The target is a protein from Strongyloidea nematodes that contains a translation elongation factor EFTu/EF1A C-terminal domain. The site lies across several of its strands and neighbouring loops, and the binder is a helical minibinder of 93 residues.

Target sequence: MALMSVSSKPLCCHRFVASLFLLSHSASHICVGFQATVCIGSVRQTAAIVDMDRPFLEQGKWATVMFELMSAPEHIRSGTPLILRQGRTKGMGEVINVIED

Starting binder: MSEEVAKEQMEMYKKFIKNIVELLGDDPEEAAEFAMDIVKNFFDQLKEAFKKSGDYEAEKKIVKKFASEMKEFLKKNGLKEAAKRLEEWVKEN

The two are predicted to dock like this:
Amino acid sequence: MALMSVSSKPLCCHRFVASLFLLSHSASHICVGFQATVCIGSVRQTAAIVDMDRPFLEQGKWATVMFELMSAPEHIRSGTPLILRQGRTKGMGEVINVIED
Amino acid sequence: MSEEVAKEQMEMYKKFIKNIVELLGDDPEEAAEFAMDIVKNFFDQLKEAFKKSGDYEAEKKIVKKFASEMKEFLKKNGLKEAAKRLEEWVKEN
Repeated sequence: MALMSVSSKPLCCHRFVASLFLLSHSASHICVGFQATVCIGSVRQTAAIVDMDRPFLEQGKWATVMFELMSAPEHIRSGTPLILRQGRTKGMGEVINVIED
Repeated sequence: MSEEVAKEQMEMYKKFIKNIVELLGDDPEEAAEFAMDIVKNFFDQLKEAFKKSGDYEAEKKIVKKFASEMKEFLKKNGLKEAAKRLEEWVKEN
């Protein structure tokens, strides 16, 4: 399991920065504290938004978002496409920067 | 919403679909389900914008045109099941 793998790479992280577009969703916006499953390559794990460049993110808008992985550190690469989903909330984006542990 | 603005928005959603194909790899069932969610959200947003304008006939024409284009895009990217589901969804409208 990649989560428990000793990948031997120094790029394991708990936090990363991504651009995030909130897809059309009927009634939600998101803000700091929101938790959702992020999908980045083979990584699929709950992450929380711990910082954002705006107070909240509405559907049809972009934000620069710092995510914190809630379970285990992962190997994540800048430039990788990202999917965010939780219930009816869906987002698309890209990893910008990884904050190495 | 003008047709020109709607086209620009559709191109952004096409990029999302290409990212889904890359991200979900060779899992065509999951890719199709997510792609269909992306497509549905695009058209729901488009319809909502035209609802505000009250131009129901323009809405139908534009939805039909862009659904045909999106269907071909899905096929081009190996998402034939999603393209089939989009075609069926359009018939229900």

All structures and binding outcomes here are computational estimates, and none has been measured. Each round edits the best design so far and is compared with it. Edits always refer to binder positions.

Round 1. Binder I20, in the first helix, rests against target I83 and M92. Does I20W compromise predicted recognition of the target?

Result: Yes, severely. The variant has no reliable pose, so its contacts are unknown. Tryptophan is probably too bulky for this space, and the edit is dropped.

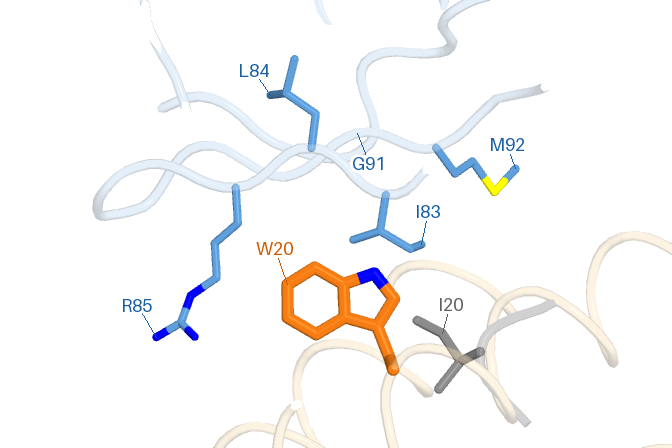
I20W near target I83 and M92, with the old side chain gray, the new one orange and target residues blue. Only one of the repeated predictions is pictured each time, with dashes for its possible hydrogen bonds; a bond that most other predictions lack is treated as absent in the text.

Round 2. In the same helix, F16 lies against target F21, L23, W62 and M92, while E22 grazes target P81. Do F16L and E22L weaken or strengthen the modelled association?

Result: Neither, and they are not kept. Leucine 16 retains only target W62 and M92, and position 22 stays peripheral. Binder Y13 gains target F21 and binder L23 gains P81, which may compensate.

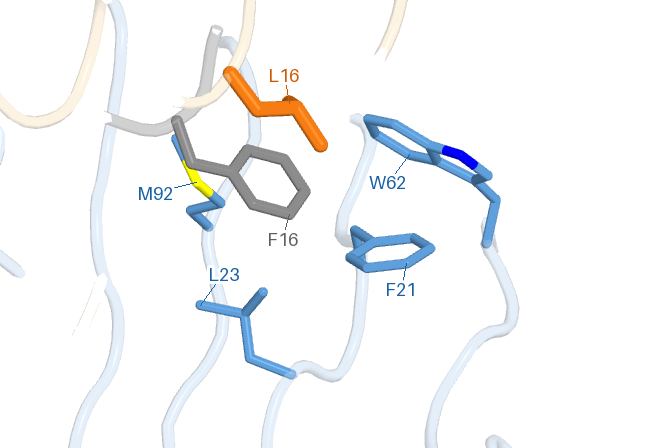
F16L with target F21, L23, W62 and M92.

Round 3. Near the end of the first helix, binder L23 contacts target C39, I40, G41 and I83, and binder L24 brushes target R44. Is predicted binding diminished by L23A with L24K?

Result: Yes, so both are dropped. The pose shifts and makes new contacts elsewhere, but alanine only skims target C39 and R44, and lysine barely reaches R44. Lost hydrophobic packing is a plausible cause, though neither edit is tested alone.

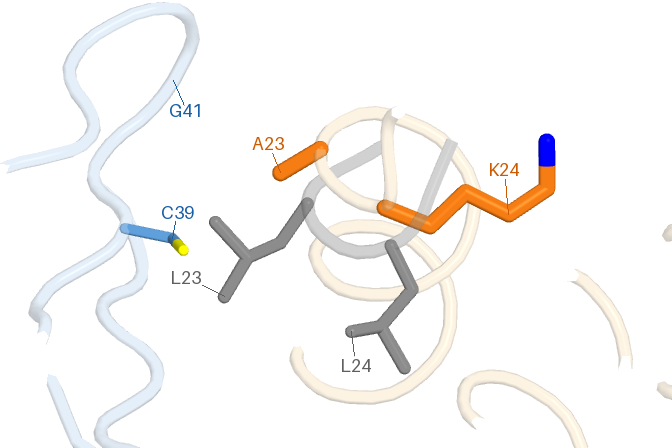
L23A and L24K near target C39 and G41, with the old binder laid onto the new pose.

Round 4. Binder N19 sits against target P81, beside binder I20 on target I83 and M92. Are N19I and I20Y likely to hurt the interaction?

Result: Yes, the prediction worsens, the pose is uncertain and the pair is discarded. Another large ring at position 20 suggests crowding, but N19I may contribute.

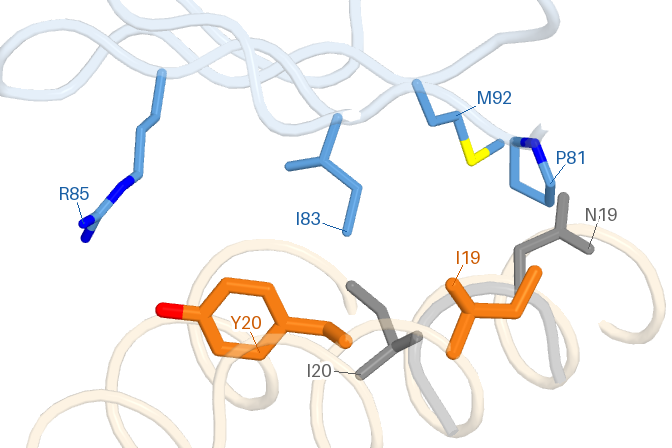
N19I and I20Y with target P81, I83 and M92.

Round 5. In the second helix, E30 grazes target R44, F34 contacts target I83 and K90, and D37 forms a salt bridge with K90. Do E30L, F34S and D37Q compromise predicted recognition?

Result: Yes, greatly, and they are dropped. No dependable placement emerges. Removing an aromatic ring and the charge that pairs with target K90 could both be costly.

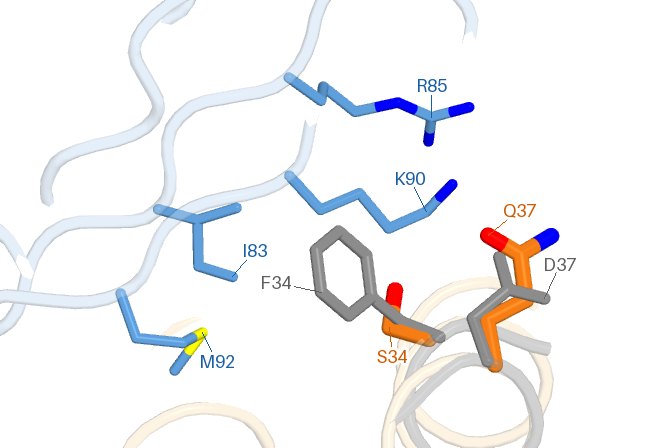
F34S and D37Q near target I83, R85 and K90, with the variant laid onto the earlier pose.

Round 6. Binder Y13, in the first helix, touches target L23, and binder F34 leans on target I83 and K90. Do Y13W and F34Q weaken or strengthen the computed association?

Result: They weaken it sharply, leave the pose unresolved and are discarded. Polar glutamine may be a poor substitute for the ring at 34, although the larger side chain at 13 could also interfere.

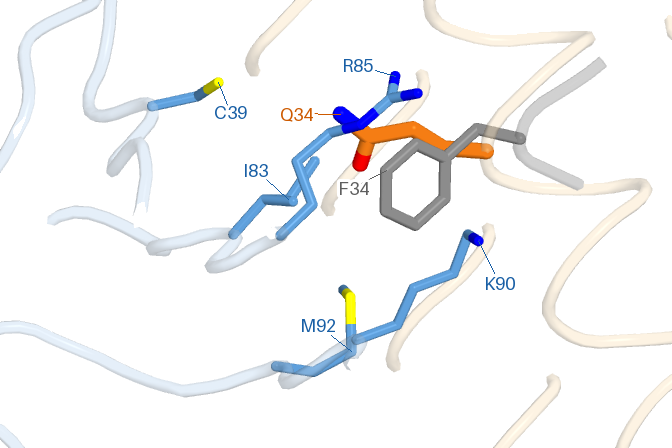
F34Q near target I83, K90 and M92, with the variant laid onto the earlier pose.

Round 7. Binder M12, in the first helix, packs against target F21. Is predicted binding diminished in the M12N variant?

Result: No, it is enhanced, and M12N is carried forward. Asparagine makes no lasting target contact, while binder L23 gains target P81 and binder E30 gains target R85. The binder may settle differently, but the local contacts do not explain the gain.

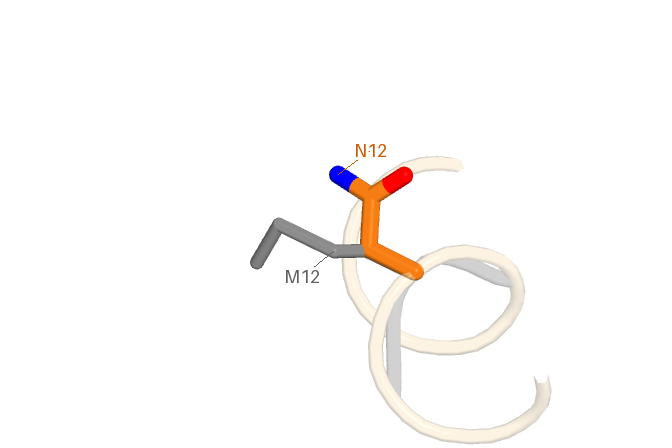
M12N, with no target residue close enough to be drawn.

Round 8. Binder D26 is in a loop without steady target contact, and binder F34 now touches target L23, I83 and K90. Are D26T and F34Y likely to hurt the interaction?

Result: No, the prediction stays about level, and neither is kept. Threonine remains out of contact. Tyrosine preserves the packing and adds a hydrogen bond to the backbone of target L84, so another aromatic ring appears acceptable here.

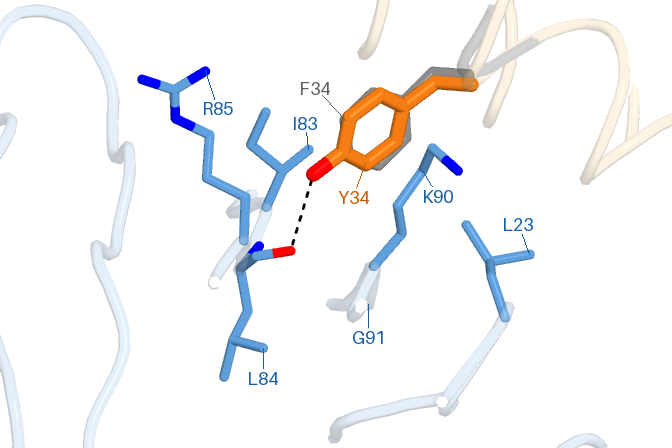
F34Y with target L23, I83, L84 and K90.

Round 9. Binder L23 now contacts target I40, G41, P81, L82 and I83, with a backbone hydrogen bond to target R44. Binder N41, in the second helix, touches target F21. Do L23I and N41S compromise predicted recognition?

Result: No, recognition improves, and both are kept. Isoleucine holds on to target P81, L82, I83 and R44. Serine meets target L23 and hydrogen-bonds to target S24, including its backbone. A small hydroxyl group seems to suit that loop, but the credit cannot be divided.

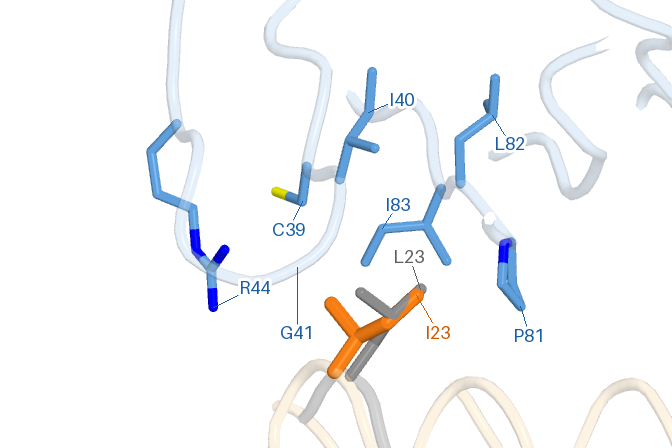
L23I with target R44, P81, L82 and I83.

Round 10. Binder F16 contacts target F21, W62 and M92, and binder E30 now forms a salt bridge with target R85. Do F16I and E30Q weaken or strengthen the modelled association?

Result: They weaken it greatly and are dropped. Isoleucine reaches only target M92, and neutral glutamine touches R85 without the salt bridge. Either loss could matter.

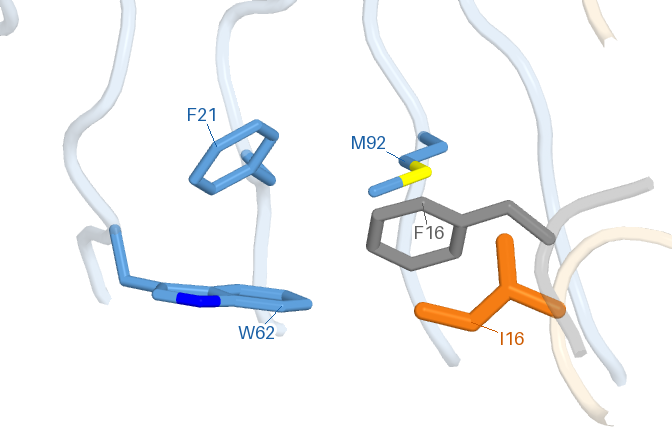
F16I with target F21, W62 and M92.

Round 11. Binder N19 still rests on target P81. Is predicted binding diminished by N19D?

Result: Yes, and asparagine stays. Aspartate touches the same proline, so the contacts offer no explanation. A charge beside a nonpolar ring may carry a cost in this particular design.

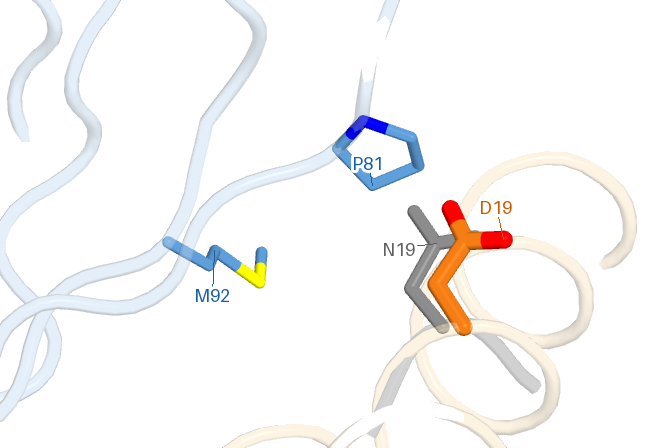
N19D with target P81 and M92.

Round 12. In the second helix, I38 packs against target L23 and M92, and S41 hydrogen-bonds to target S24. Are I38E and S41T likely to hurt the interaction?

Result: Yes, the prediction is far poorer, with no trustworthy pose, and both are dropped. Placing a charge against hydrophobic residues is the likelier problem, though threonine's extra methyl group cannot be cleared of blame.

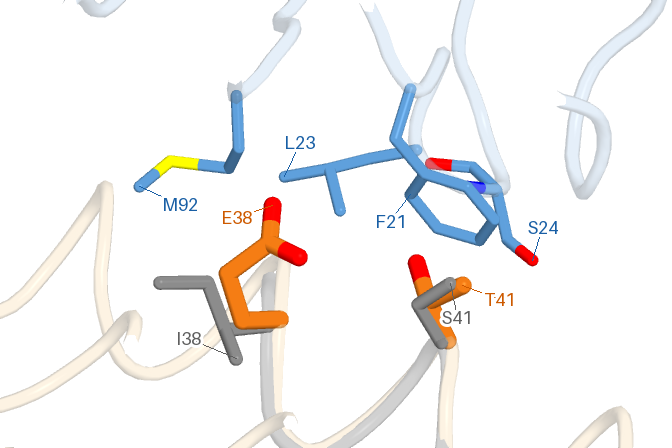
I38E and S41T near target L23, S24 and M92, with the variant laid onto the earlier pose.

Round 13. Binder N19 touches target P81, F34 spans target L23, I83, K90 and M92, and Q45, in the second helix, hydrogen-bonds to the backbone of target G60. Do N19D, F34I and Q45V compromise predicted recognition?

Result: Yes, heavily, and none is kept. Aspartate stays on P81, but isoleucine 34 retains only K90, valine loses contact, and binder I23 lets go of target L82. Hydrophobic character alone may not replace the ring's reach, although the other edits cloud that reading.

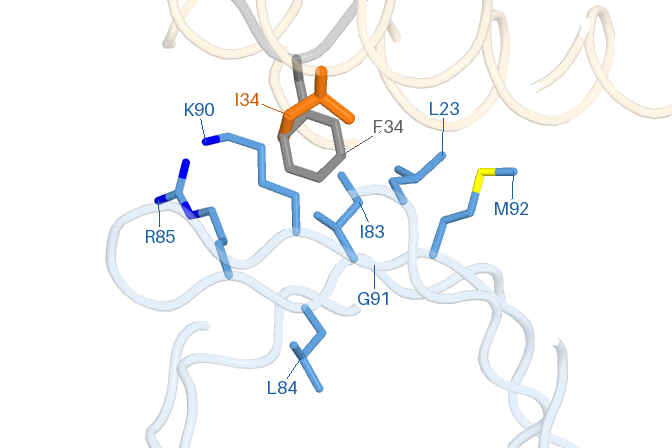
F34I with target L23, I83, K90 and M92.

Round 14. Binder F16 sits on target F21, W62 and M92, and binder D37 pairs with target K90. Do F16K and D37M weaken or strengthen the computed association?

Result: They weaken it markedly and are discarded. Lysine loses target F21 and brings charge to a hydrophobic patch. Methionine touches target L23, S24 and K90 but cannot form a salt bridge. Binder E30 pairs with K90 instead, apparently without making up for the changes.

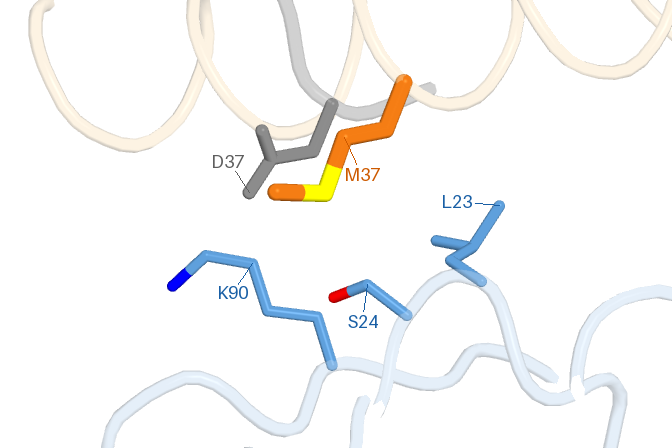
D37M with target L23, S24 and K90.

Round 15. Binder Y13 now contacts target F21, and binder I20 contacts target M92. Is predicted binding diminished by Y13H with I20A?

Result: No, it is enhanced, and both are carried forward. Histidine only brushes F21, while alanine still reaches M92. Binder I23 gains target C39, and binder F34 loses target L23. Smaller side chains may let the first helix seat better, which would fit the earlier results with large rings at 20.

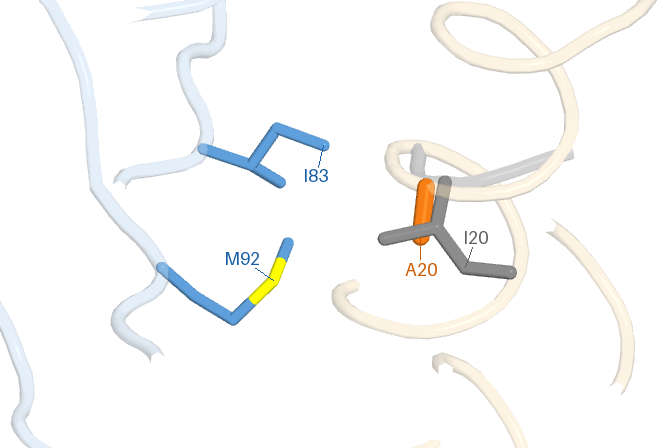
I20A with target I83 and M92.

Round 16. Binder N12, loop residue D27 and third-helix residue E59 all lack steady target contacts. Are N12M, D27S and E59D likely to hurt the interaction?

Result: No, they are predicted to help, and all are kept. The restored methionine packs against target F21 and W62, while the other positions remain out of contact. That packing is a plausible reason, but removing this methionine helped in round 7, so its value probably depends on the surrounding design.

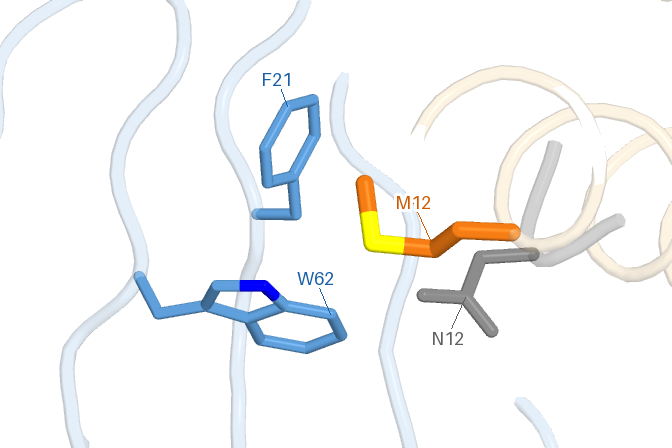
N12M with target F21 and W62.

Round 17. Binder K51, in the second helix, has no regular contact with the target. Does K51R compromise predicted recognition?

Result: No, recognition is essentially unaffected, and the edit is not kept. Arginine preserves the charge and also stays off the interface, which probably explains the indifference.

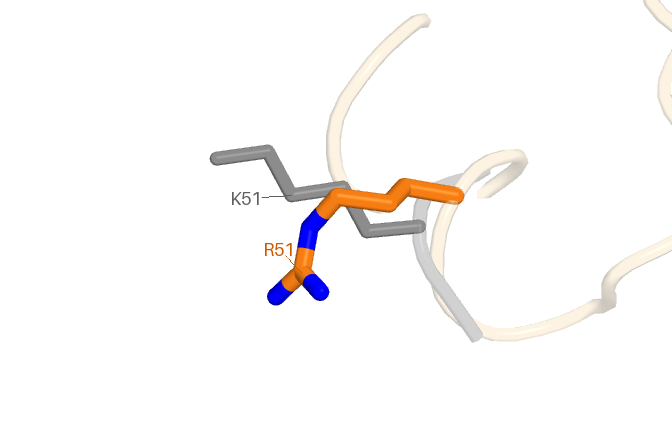
K51R, with no target residue close enough to be drawn.

Round 18. Binder N19 remains against target P81. Does N19D weaken or strengthen the modelled association in the present design?

Result: Neither, and asparagine is retained. Aspartate keeps P81, while binder K15 gains a salt bridge to target E94, binder A20 touches target M92 and binder F34 regains target L23. These contacts may offset the cost seen in round 11.

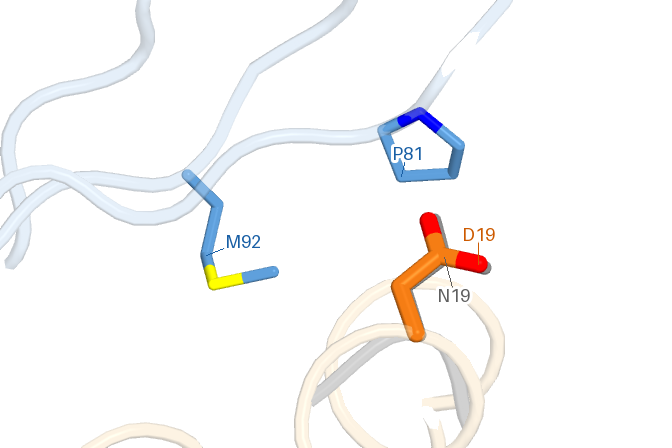
N19D beside target P81 and M92.

The best design overall comes from round 16. It differs from the start by Y13H, I20A, L23I, D27S, N41S and E59D, has a confidently modelled interface and is predicted to bind far better.

Final binder: MSEEVAKEQMEMHKKFIKNAVEILGDSPEEAAEFAMDIVKSFFDQLKEAFKKSGDYEADKKIVKKFASEMKEFLKKNGLKEAAKRLEEWVKEN

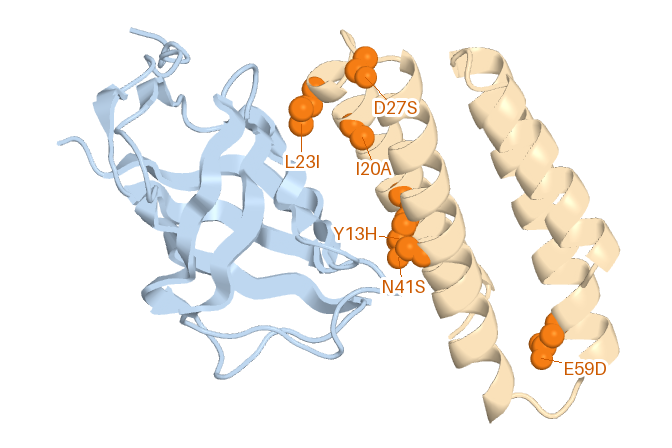
The final complex, with the target pale blue, the binder pale orange and side chains that differ from the start as orange spheres.

The predictions favor a hydrophobic centre with polar partners at its edges, though most evidence comes from combined edits. Binder F16 covers target F21, W62 and M92, with leucine tolerated in one variant and methionine at 12 useful in some contexts. Binder I23 fits against target C39, P81, L82 and I83. Position 34 favors an aromatic ring over target I83, K90 and M92, and position 38 a nonpolar side chain against M92. At the edges, binder D37 pairs with target K90, S41 hydrogen-bonds to target S24, and D44 to target H25.

The predictions also favor a small residue at binder position 20 and neutral asparagine at 19, where aspartate never helps. They argue against large rings at 20, charges at 16 or 38, trimming 23 to alanine, and giving up the ring at 34 or the negative charge at 37.